# Stepwise changes to a nanobody against a Nudix hydrolase domain

The target was a Nudix hydrolase domain-containing protein from Candidatus Magasanikbacteria.

Target sequence: MRKIARAIIIRDNKLLVLKRVKNNETYWVFPGGGVEEGENDREALEREMTEETGFEVKAGEHFANYHFLVSYMDADEDFYLAEITGGIEGAGHGPEYEHVNEYEGTHEVDWIELSKLEEADLRPEEVKNKLIDFLEK

Starting nanobody, numbered sequentially rather than by an antibody scheme: QVQLQESGGGLVQAGGSLRLSCKASGIDVSKALMTWYRQAPGKERELVALIFGKGFRRTVDSVKGRFTISRDNVQNTVYLEMNNLKPEDTAVYYCNAKKANEPDGYWGQGTQVTVSS

A model of the two together, with the target as the first chain:
Amino acid sequence: MRKIARAIIIRDNKLLVLKRVKNNETYWVFPGGGVEEGENDREALEREMTEETGFEVKAGEHFANYHFLVSYMDADEDFYLAEITGGIEGAGHGPEYEHVNEYEGTHEVDWIELSKLEEADLRPEEVKNKLIDFLEK
Amino acid sequence: QVQLQESGGGLVQAGGSLRLSCKASGIDVSKALMTWYRQAPGKERELVALIFGKGFRRTVDSVKGRFTISRDNVQNTVYLEMNNLKPEDTAVYYCNAKKANEPDGYWGQGTQVTVSS
């Protein structure tokens, strides 16, 4: 089972996400990635955020857990509220970023208006719905 | 030991202004979802405005442009600045503080706002 740490970052009434295009399907996911040997969830989240987005991030309170199980992947995902503390948006944007994973397609940094979260195809939907409930929408 | 204390309510003429305060102890307002609710007699409590972190603020449509929520992290206090008050704004105003994974949060005692015509 793979351990994944993901960030929930809100700025200017928008949520930081990754836009994914795969098999003519467009959807959004929370940024983050796999926890490597020798690091905890928060360390992994902070490292992945720099790599994926160019932002320096401070991980905060645990928000949710989600177990992702499909035929080729079994992952335990933990979601943390986090804040941007520095860095330059898009500094992690490059060829490797755009070819992150053939199974997941391409990624690009995006922002979703919090007022439009309910309509957005942001996955996993259970975590999206928990966030909507937390923010009283 | 979380305590929230609202203040700043009172009687005001229509078109007037008030500033409500919610001073917190035992919880860090910069790390919590801080919400103002109001409850008029015979009605359900309704959300008015909320603030979370550095990047999220919201006011409901009925008070948009008239009410502003803000926060002072040094004094651990949340404010509701109410302008152009109307008689339908008459209610007890409550402050609520909620952390992630807490379904109910913490409530203050409320402060009465009365707007006369």
């Amino acid at each position: 089972m793979r351990k994944i740490a993901r960030a929930i970052i809100i700025r200017d009434n928008k949520l930081l996400v990754l836009k994914r295009v795969k098999n003519n399907e467009t959807y959004w996911v929370f940024p983050g990635g796999g926890v490597e040997e020798g690091e905890n969830d928060r360390e992994a989240l902070e490292r992945e955020m720099t790599e994926e987005t160019g932002f320096e991030v401070k991980a905060g309170e645990h928000f949710a857990n989600y177990h992702f199980l499909v035929s080729y992947m079994d992952a335990d995902e933990d979601f943390y509220l986090a804040e941007i503390t520095g860095g330059i948006e898009g500094a992690g944007h490059g060829p490797e970023y755009e070819h992150v994973n053939e199974y997941e397609g391409t990624h690009e940094v995006d922002w979703i208006e919090l007022s439009k979260l309910e309509e957005a195809d942001l996955r996993p939907e259970e975590v999206k719905n928990k966030l909507i409930d937390f923010l009283e929408k | 030991q979380v305590q929230l204390q609202e203040s700043g309510g009172g009687l005001v003429q229509a078109g007037g202004s008030l500033r409500l305060s919610c001073k917190a102890s035992g919880i860090d307002v910069s790390k919590a979802l801080m919400t103002w609710y109001r409850q008029a007699p015979g009605k359900e409590r309704e959300l008015v405005a909320l603030i979370f972190g550095k990047g999220f603020r919201r006011t409901v449509d009925s008070v948009k442009g008239r009410f502003t929520i803000s926060r002072d992290n040094v004094q651990n206090t949340v404010y509701l600045e109410m302008n152009n008050l109307k008689p339908e704004d008459t209610a007890v105003y409550y402050c609520n503080a909620k952390k992630a994974n807490e379904p109910d949060g913490y409530w203050g005692q409320g402060t009465q706002v009365t707007v006369s015509s």

Every structure and binding outcome described here was predicted by computation, and none was measured.

## Step 1: Lysine 98 to histidine

When the change of lysine 98 to histidine was modeled, the complex with the target was destabilized. In the binder's CDR3 loop, Lys98 had rested against the target's Phe134 and formed a salt bridge with its Glu136. Histidine is shorter and mostly uncharged, so it may have been a poor substitute, but the variant could not be placed reliably on the target. The starting design remained the running best.

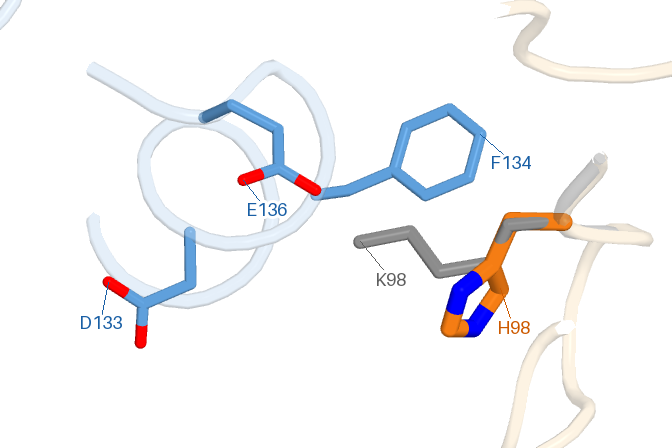
Lysine 98 to histidine, overlaid on the earlier pose near Asp133, Phe134 and Glu136, with the old side chain gray, the new one orange and target residues blue. In every panel, a dashed line is a polar contact in that particular model; some don't hold up in repeat predictions, and the text doesn't count them.

## Step 2: Lysine 99 to asparagine

For the lysine 99 to asparagine variant, the interface was predicted to bind worse. Lys99, also in CDR3, had only grazed the target's Glu61 and Phe134, and the variant had no dependable binding position. Such faint contacts did not explain the loss, and lysine was kept.

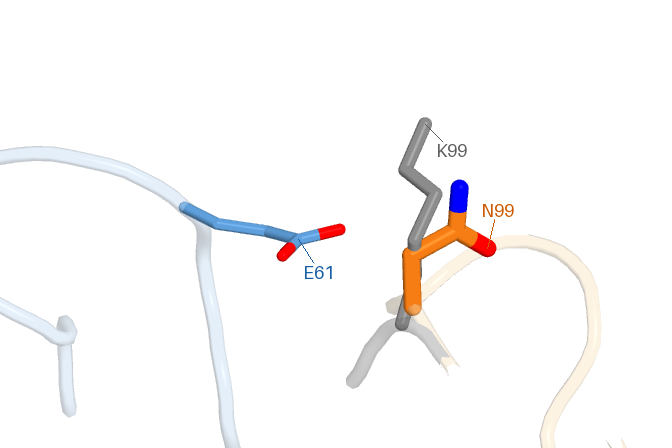
Lysine 99 to asparagine, overlaid on the earlier pose near target Glu61.

## Step 3: Glycine 55 to glutamate

With glycine 55 changed to glutamate, predicted binding showed a loss relative to the running best. Gly55 in CDR2 had made backbone-to-backbone hydrogen bonds with the target's Asp12 and Asn13, whereas the variant's placement was uncertain. Glycine permits close approaches and unusual backbone angles, either of which a side chain could have hindered. The change was dropped.

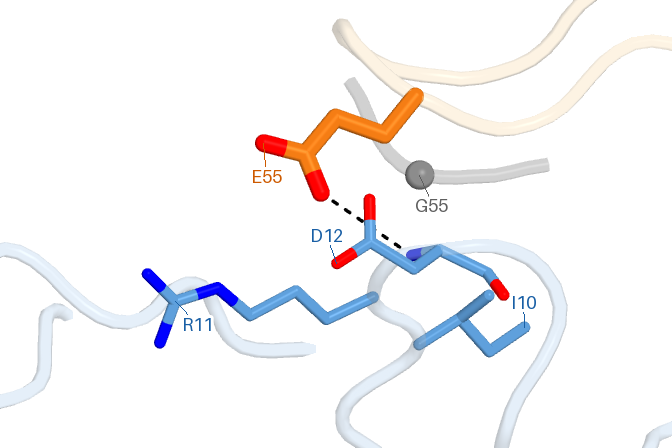
Glycine 55 to glutamate, with target Ile10, Arg11 and Asp12.

## Step 4: Leucine 33 to tyrosine

Modeling leucine 33 to tyrosine gave a less stable complex. Leu33 in CDR1 had lain against Phe134, on a helix of the target, and no convincing arrangement emerged with tyrosine. A broad, rigid ring may have fitted that space poorly. Leucine stayed.

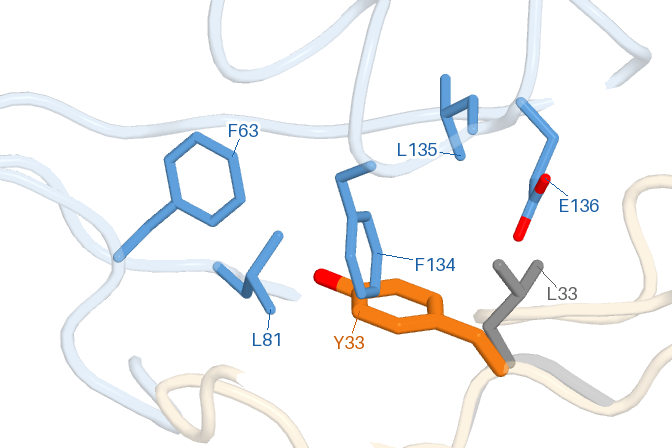
Leucine 33 to tyrosine, overlaid on the earlier pose near target Phe63, Leu81, Phe134, Leu135 and Glu136.

## Step 5: Lysine 54 to histidine and glycine 55 to asparagine

The variant combining lysine 54 to histidine with glycine 55 to asparagine was predicted to bind worse. In CDR2, Lys54 had brushed the target's Glu83 while Gly55 bonded to the target backbone. The variant's position was unresolved, and neither change could be blamed alone, although the result echoed the earlier replacement of Gly55. Both were discarded.

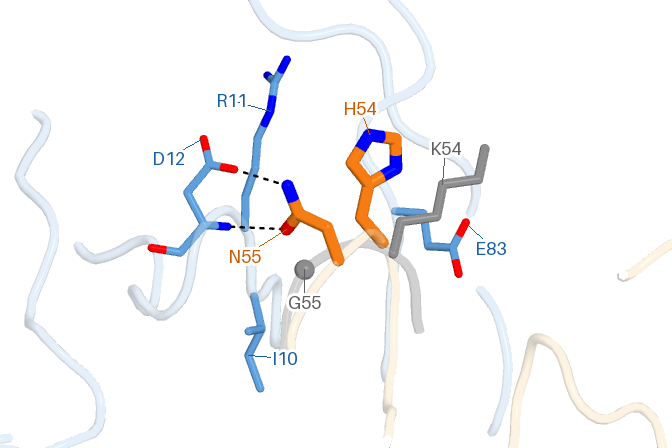
Lysine 54 to histidine and glycine 55 to asparagine, with target Ile10, Arg11, Asp12 and Glu83.

## Step 6: Leucines 33 and 50 to phenylalanine

Changing both leucine 33 and leucine 50 to phenylalanine brought a loss in computed binding. Leu33 had touched the target's Phe134, and Leu50 in CDR2 its Glu136. The rings preserved hydrophobic character but added bulk, which might explain why no trustworthy complex emerged. Their effects could not be separated, and neither was kept.

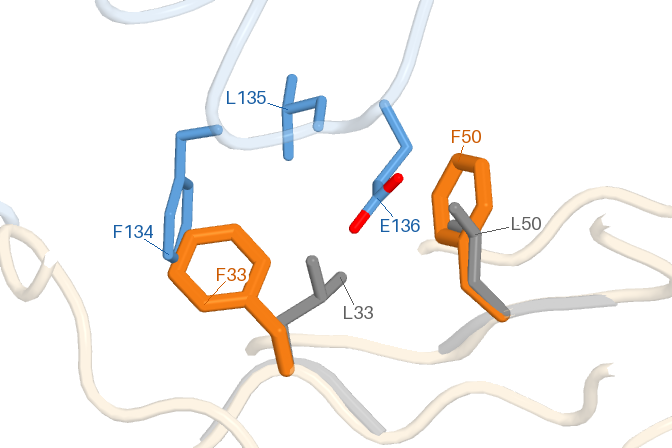
Leucines 33 and 50 to phenylalanine, overlaid on the earlier pose near target Phe134, Leu135 and Glu136.

## Step 7: Glycine 55 and lysine 99 to tryptophan

When glycine 55 and lysine 99 were both modeled as tryptophan, the complex was destabilized. The largest side chain now stood where the binder had met the backbone of target Asp12 and Asn13, and also where it had skimmed Glu61. The variant's docking was unclear. Both positions had already fared badly when changed singly, so either could have been responsible, and the pair was set aside.

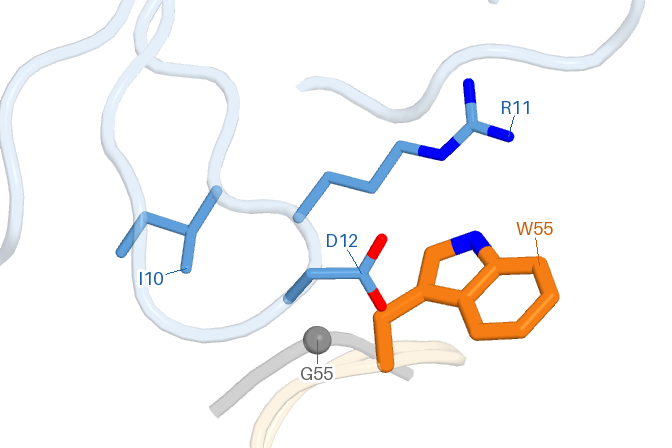
Glycine 55 to tryptophan, with target Ile10, Arg11 and Asp12.

## Step 8: Leucine 50 to phenylalanine and asparagine 101 to aspartate

With leucine 50 changed to phenylalanine and asparagine 101 to aspartate, the interface was expected to bind worse. Leu50 had contacted the target's Glu136, and Asn101 in CDR3 had hydrogen-bonded to its Lys130. Aspartate could in principle pair with that lysine, but no reliable binding mode was found, leaving the cause open. The starting design was still the running best.

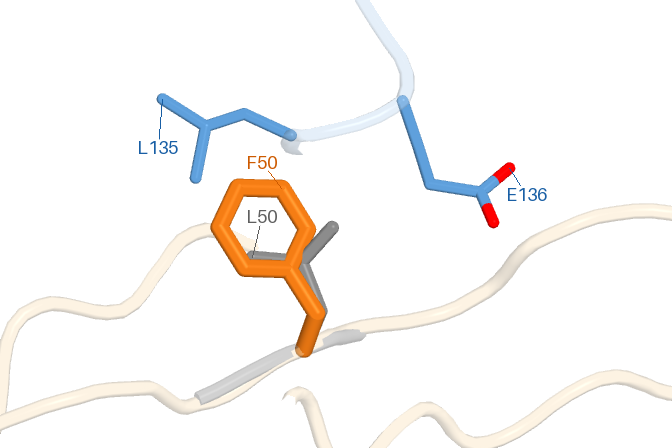
Leucine 50 to phenylalanine, overlaid on the earlier pose near target Leu135 and Glu136.

## Step 9: Lysine 31 to tryptophan

For lysine 31 to tryptophan, predicted binding showed a large gain over the running best. Lys31 in CDR1 had scarcely reached the target's Glu61. Tryptophan spread across Gly60, Glu61, Leu81, Ala82 and Glu83, all on target strands. Its flat ring probably suited this patch because small residues such as glycine and alanine let it lie close, covering surface that lysine had left unused.

Elsewhere, the binder's Lys54 settled against Glu83. Its Phe56 and Arg57 lost their contacts with target Asn13, and the salt bridge from Lys98 to Glu136 disappeared, costs that the new packing apparently outweighed. This variant became the running best.

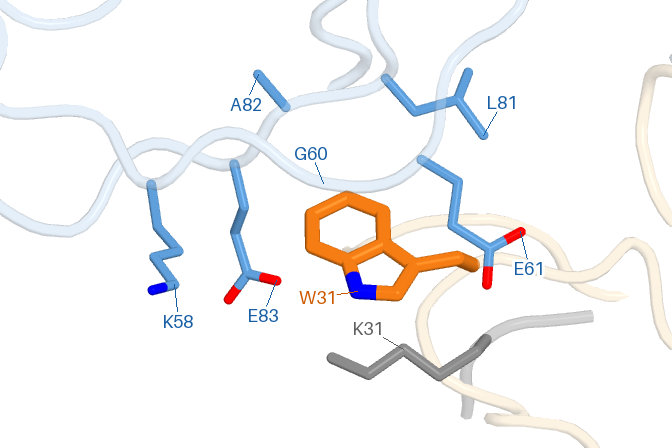
Lysine 31 to tryptophan, with target Lys58, Gly60, Glu61, Leu81, Ala82 and Glu83.

## Step 10: Phenylalanine 52 to isoleucine

When phenylalanine 52 to isoleucine was modeled, the complex was severely destabilized. Phe52 in CDR2 had nestled among the target's Ile10, Leu81, Phe134 and Leu135, a hydrophobic cluster where strands meet a helix. With isoleucine, the binder could no longer be positioned with confidence. Hydrophobicity alone was apparently insufficient, and the ring's reach and shape probably mattered. Phe52 was retained.

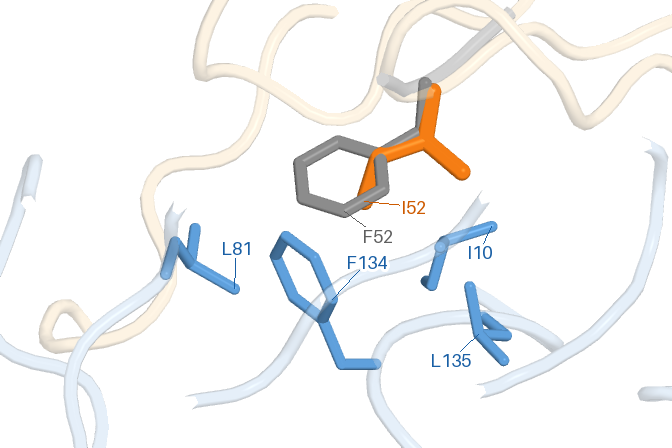
Phenylalanine 52 to isoleucine, with target Ile10, Leu81, Phe134 and Leu135.

## Step 11: Lysine 54 to glycine

The lysine 54 to glycine variant was predicted to bind better. In the running best, Lys54 had packed against the target's Glu83, formed a salt bridge with it and hydrogen-bonded to the backbone of Ile84. Glycine gave all this up and only lightly touched Ile10.

However, the binder's Leu33 gained contact with target Lys137, and its Arg57 recovered a backbone hydrogen bond to Asn13. Glycine may have let CDR2 settle more comfortably, while an exposed salt bridge, competing with water, may have been worth little. Gly54 was carried forward alongside Trp31.

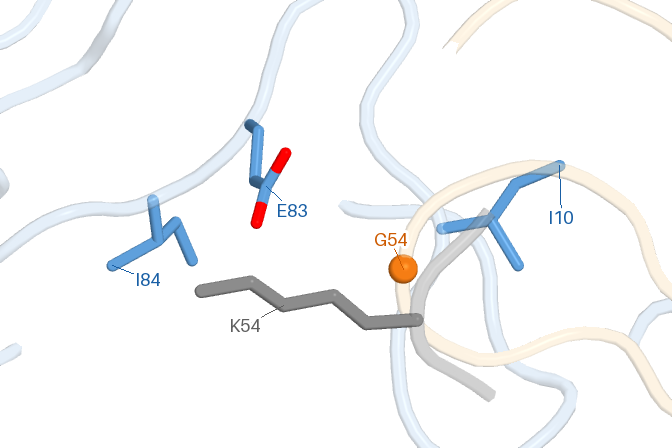
Lysine 54 to glycine, with target Ile10, Glu83 and Ile84.

## Step 12: Leucine 33 to lysine

For leucine 33 to lysine, computed binding was about level with the running best. Leucine had lain against the target's Phe134 and Lys137. Lysine kept the Phe134 packing and hydrogen-bonded to the backbone of both residues, its flexible chain apparently tolerated where rings had fared poorly.

The binder's Gly54 also gained a backbone hydrogen bond with Ile10, and its Lys99 a salt bridge with Glu61. These additions brought no clear benefit, perhaps because polar groups must shed water to pair. The change was not adopted at this step.

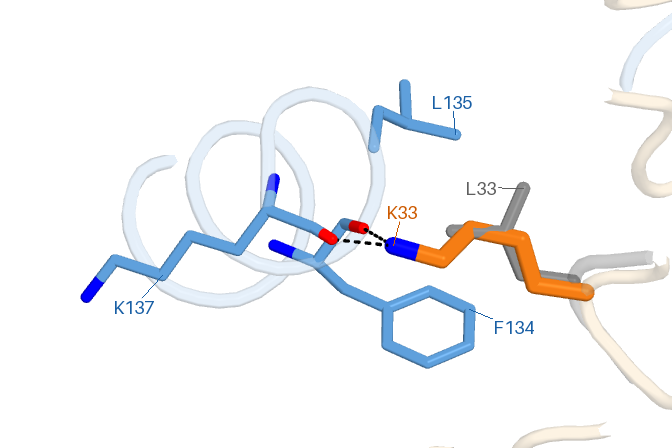
Leucine 33 to lysine, with target Phe134, Leu135 and Lys137.

## Step 13: Glycine 55 to leucine

Modeling glycine 55 to leucine greatly destabilized the complex. The backbone hydrogen bonds to target Asp12 and Asn13 gave way to glancing contacts with those residues and Ile10, and the binder's Arg57 lost its bond to Asn13. Acidic, polar, aromatic and aliphatic replacements had now all appeared in poorer designs, some with a second change. This suggested that having no side chain was what mattered here, and glycine stayed.

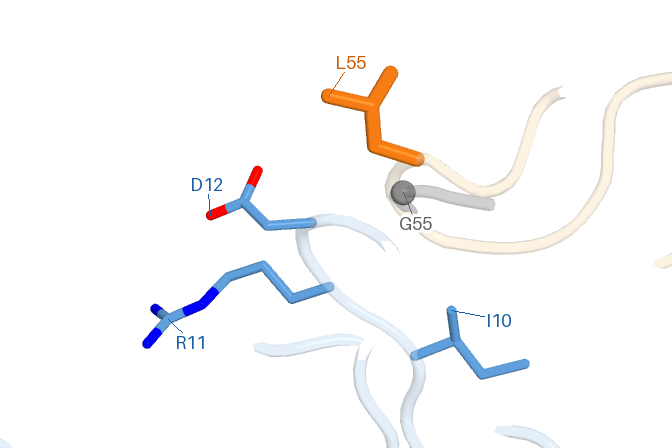
Glycine 55 to leucine, with target Ile10, Arg11 and Asp12.

## Step 14: Tryptophan 31 to tyrosine

For the tryptophan 31 to tyrosine variant, the modeled interface bound worse. Tyrosine still covered the target's Gly60, Glu61 and Leu81 but no longer packed against Ala82 or Glu83. A new backbone hydrogen bond from the binder's Gly54 to Ile10 did not compensate. The patch seemed to reward the full area of the double ring, and Trp31 was kept.

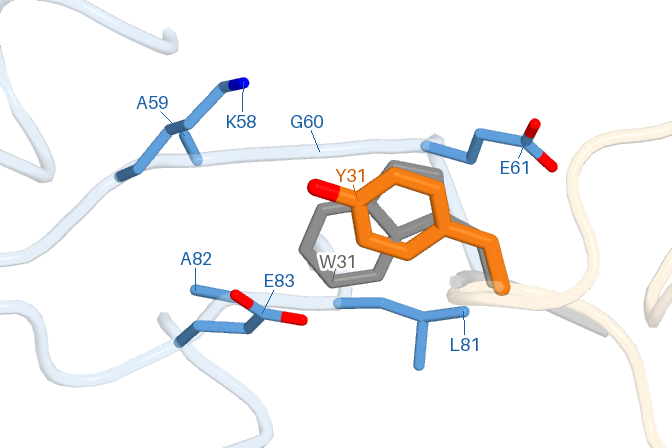
Tryptophan 31 to tyrosine, with target Lys58, Ala59, Gly60, Glu61, Leu81, Ala82 and Glu83.

## Step 15: Glycine 53 to leucine

With glycine 53 changed to leucine, predicted binding showed a gain over the running best. Gly53 in CDR2 had made no lasting contact. Leucine reached the target's Ile8, Ile10, Leu81 and Glu83, probably filling vacant, largely hydrophobic space beside the binder's Phe52.

The binder's Arg58 gained a hydrogen bond to the backbone of Leu135, and its Lys99 a salt bridge with Glu61. Meanwhile Leu33 parted from target Lys137, and Gly55 and Arg57 lost their bonds to Asn13. As with Trp31, added packing seemed to outweigh lost polar contacts. Leu53 joined Trp31 and Gly54 in the running best.

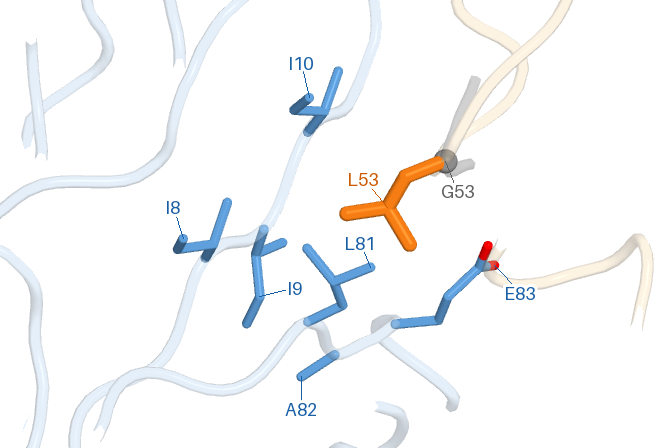
Glycine 53 to leucine, with target Ile8, Ile9, Ile10, Leu81, Ala82 and Glu83.

## Step 16: Lysine 99 to glutamine

When lysine 99 to glutamine was modeled, the stability of the complex was essentially unaffected. A hydrogen bond to the target's Glu61 replaced the salt bridge. The binder's Lys98 gained a bond to the backbone of Phe134, while its Asn101 lost the bond to Lys130. Charge therefore seemed dispensable at position 99. Glutamine's extra length might explain why it fared better than asparagine, though the two were tried in different backgrounds. Lys99 stayed.

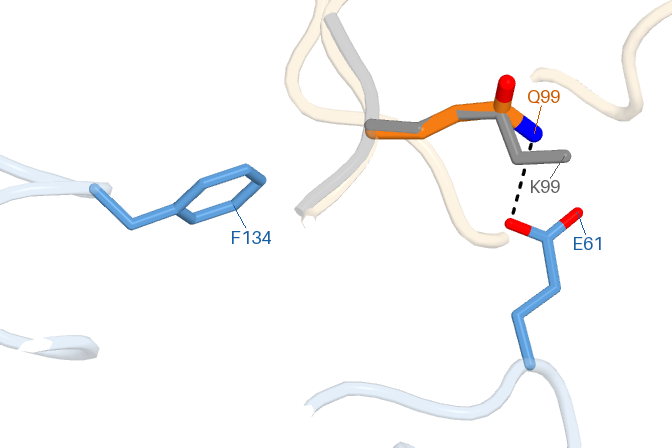
Lysine 99 to glutamine, with target Glu61 and Phe134.

## Step 17: Leucine 33 to lysine and leucine 50 to tyrosine

The variant combining leucine 33 to lysine with leucine 50 to tyrosine was predicted to bind better. Lys33 preserved leucine's packing against target Phe134 and added hydrogen bonds to the backbone of Phe134 and Lys137. Where Leu50 had only skimmed Leu135, tyrosine lay against it and hydrogen-bonded to its backbone. Both side chains could plausibly satisfy backbone groups left exposed at the end of the target's helix. In CDR3, Ala100 gained contact with Phe134, and Asn101 bonded to the backbone and side chain of target His62.

Lys33 alone had made little difference, which hinted at a role for Tyr50. That comparison predated Leu53, however, and tyrosine was never tried alone, so the gain belonged to the pair. Both changes were kept.

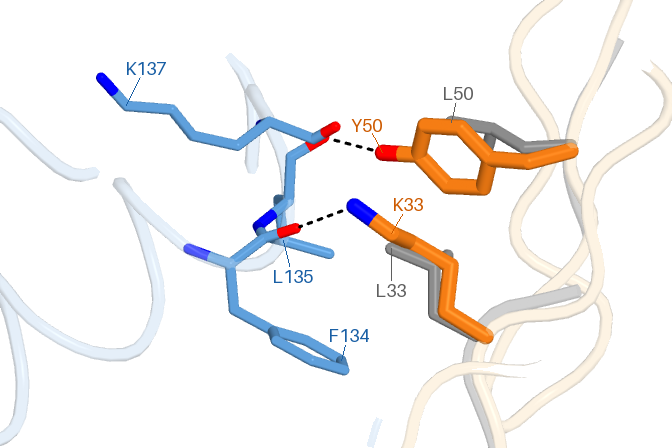
Leucine 33 to lysine and leucine 50 to tyrosine, with target Phe134, Leu135 and Lys137.

## What the predictions favored

The best design overall carried Trp31, Lys33, Tyr50, Leu53 and Gly54. It was predicted to bind far better than the starting nanobody, through a confidently modeled interface.

Final sequence: QVQLQESGGGLVQAGGSLRLSCKASGIDVSWAKMTWYRQAPGKERELVAYIFLGGFRRTVDSVKGRFTISRDNVQNTVYLEMNNLKPEDTAVYYCNAKKANEPDGYWGQGTQVTVSS

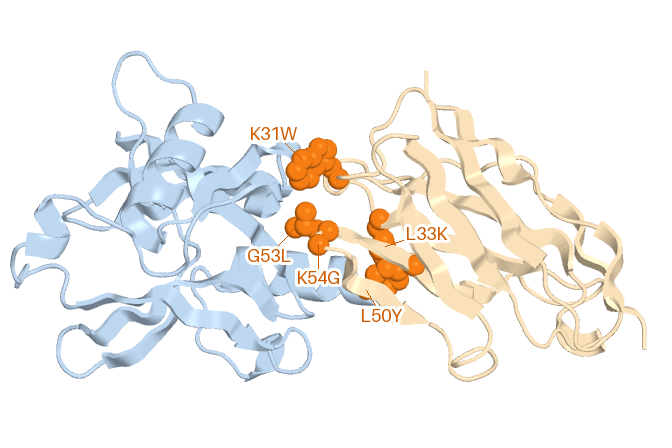
The final complex, with the target pale blue, the binder pale orange and the side chains that differ from the start shown as orange spheres.

The predictions favored broad, well-fitted packing across the target's strands and neighboring helix. This meant a large flat ring at binder position 31, over Ala59 to Glu61 and Leu81 to Glu83, and phenylalanine at 52, among Ile10, Leu81, Phe134 and Leu135. An aliphatic side chain at 53 extended the coverage to Ile8, while the unchanged Phe56 lay against target Asn13, Leu114 and Leu135.

Around this core, the models favored side chains that combined packing with hydrogen bonds to the target backbone, as Lys33 and Tyr50 did together at Phe134, Leu135 and Lys137. The binder's Arg58 also bonded to that stretch. In CDR3, Lys98 and Ala100 rested on target Phe134, Asn101 engaged His62, and either lysine or glutamine served at 99, opposite Glu61. Glycine was preferred at 54 and 55.

The predictions argued against smaller side chains at 31 or 52, any tested side chain at 55, rings at 33, histidine at 98 and asparagine at 99. They also gave little reason to protect a salt bridge at the expense of fit, since the design improved while losing those to target Glu83 and Glu136.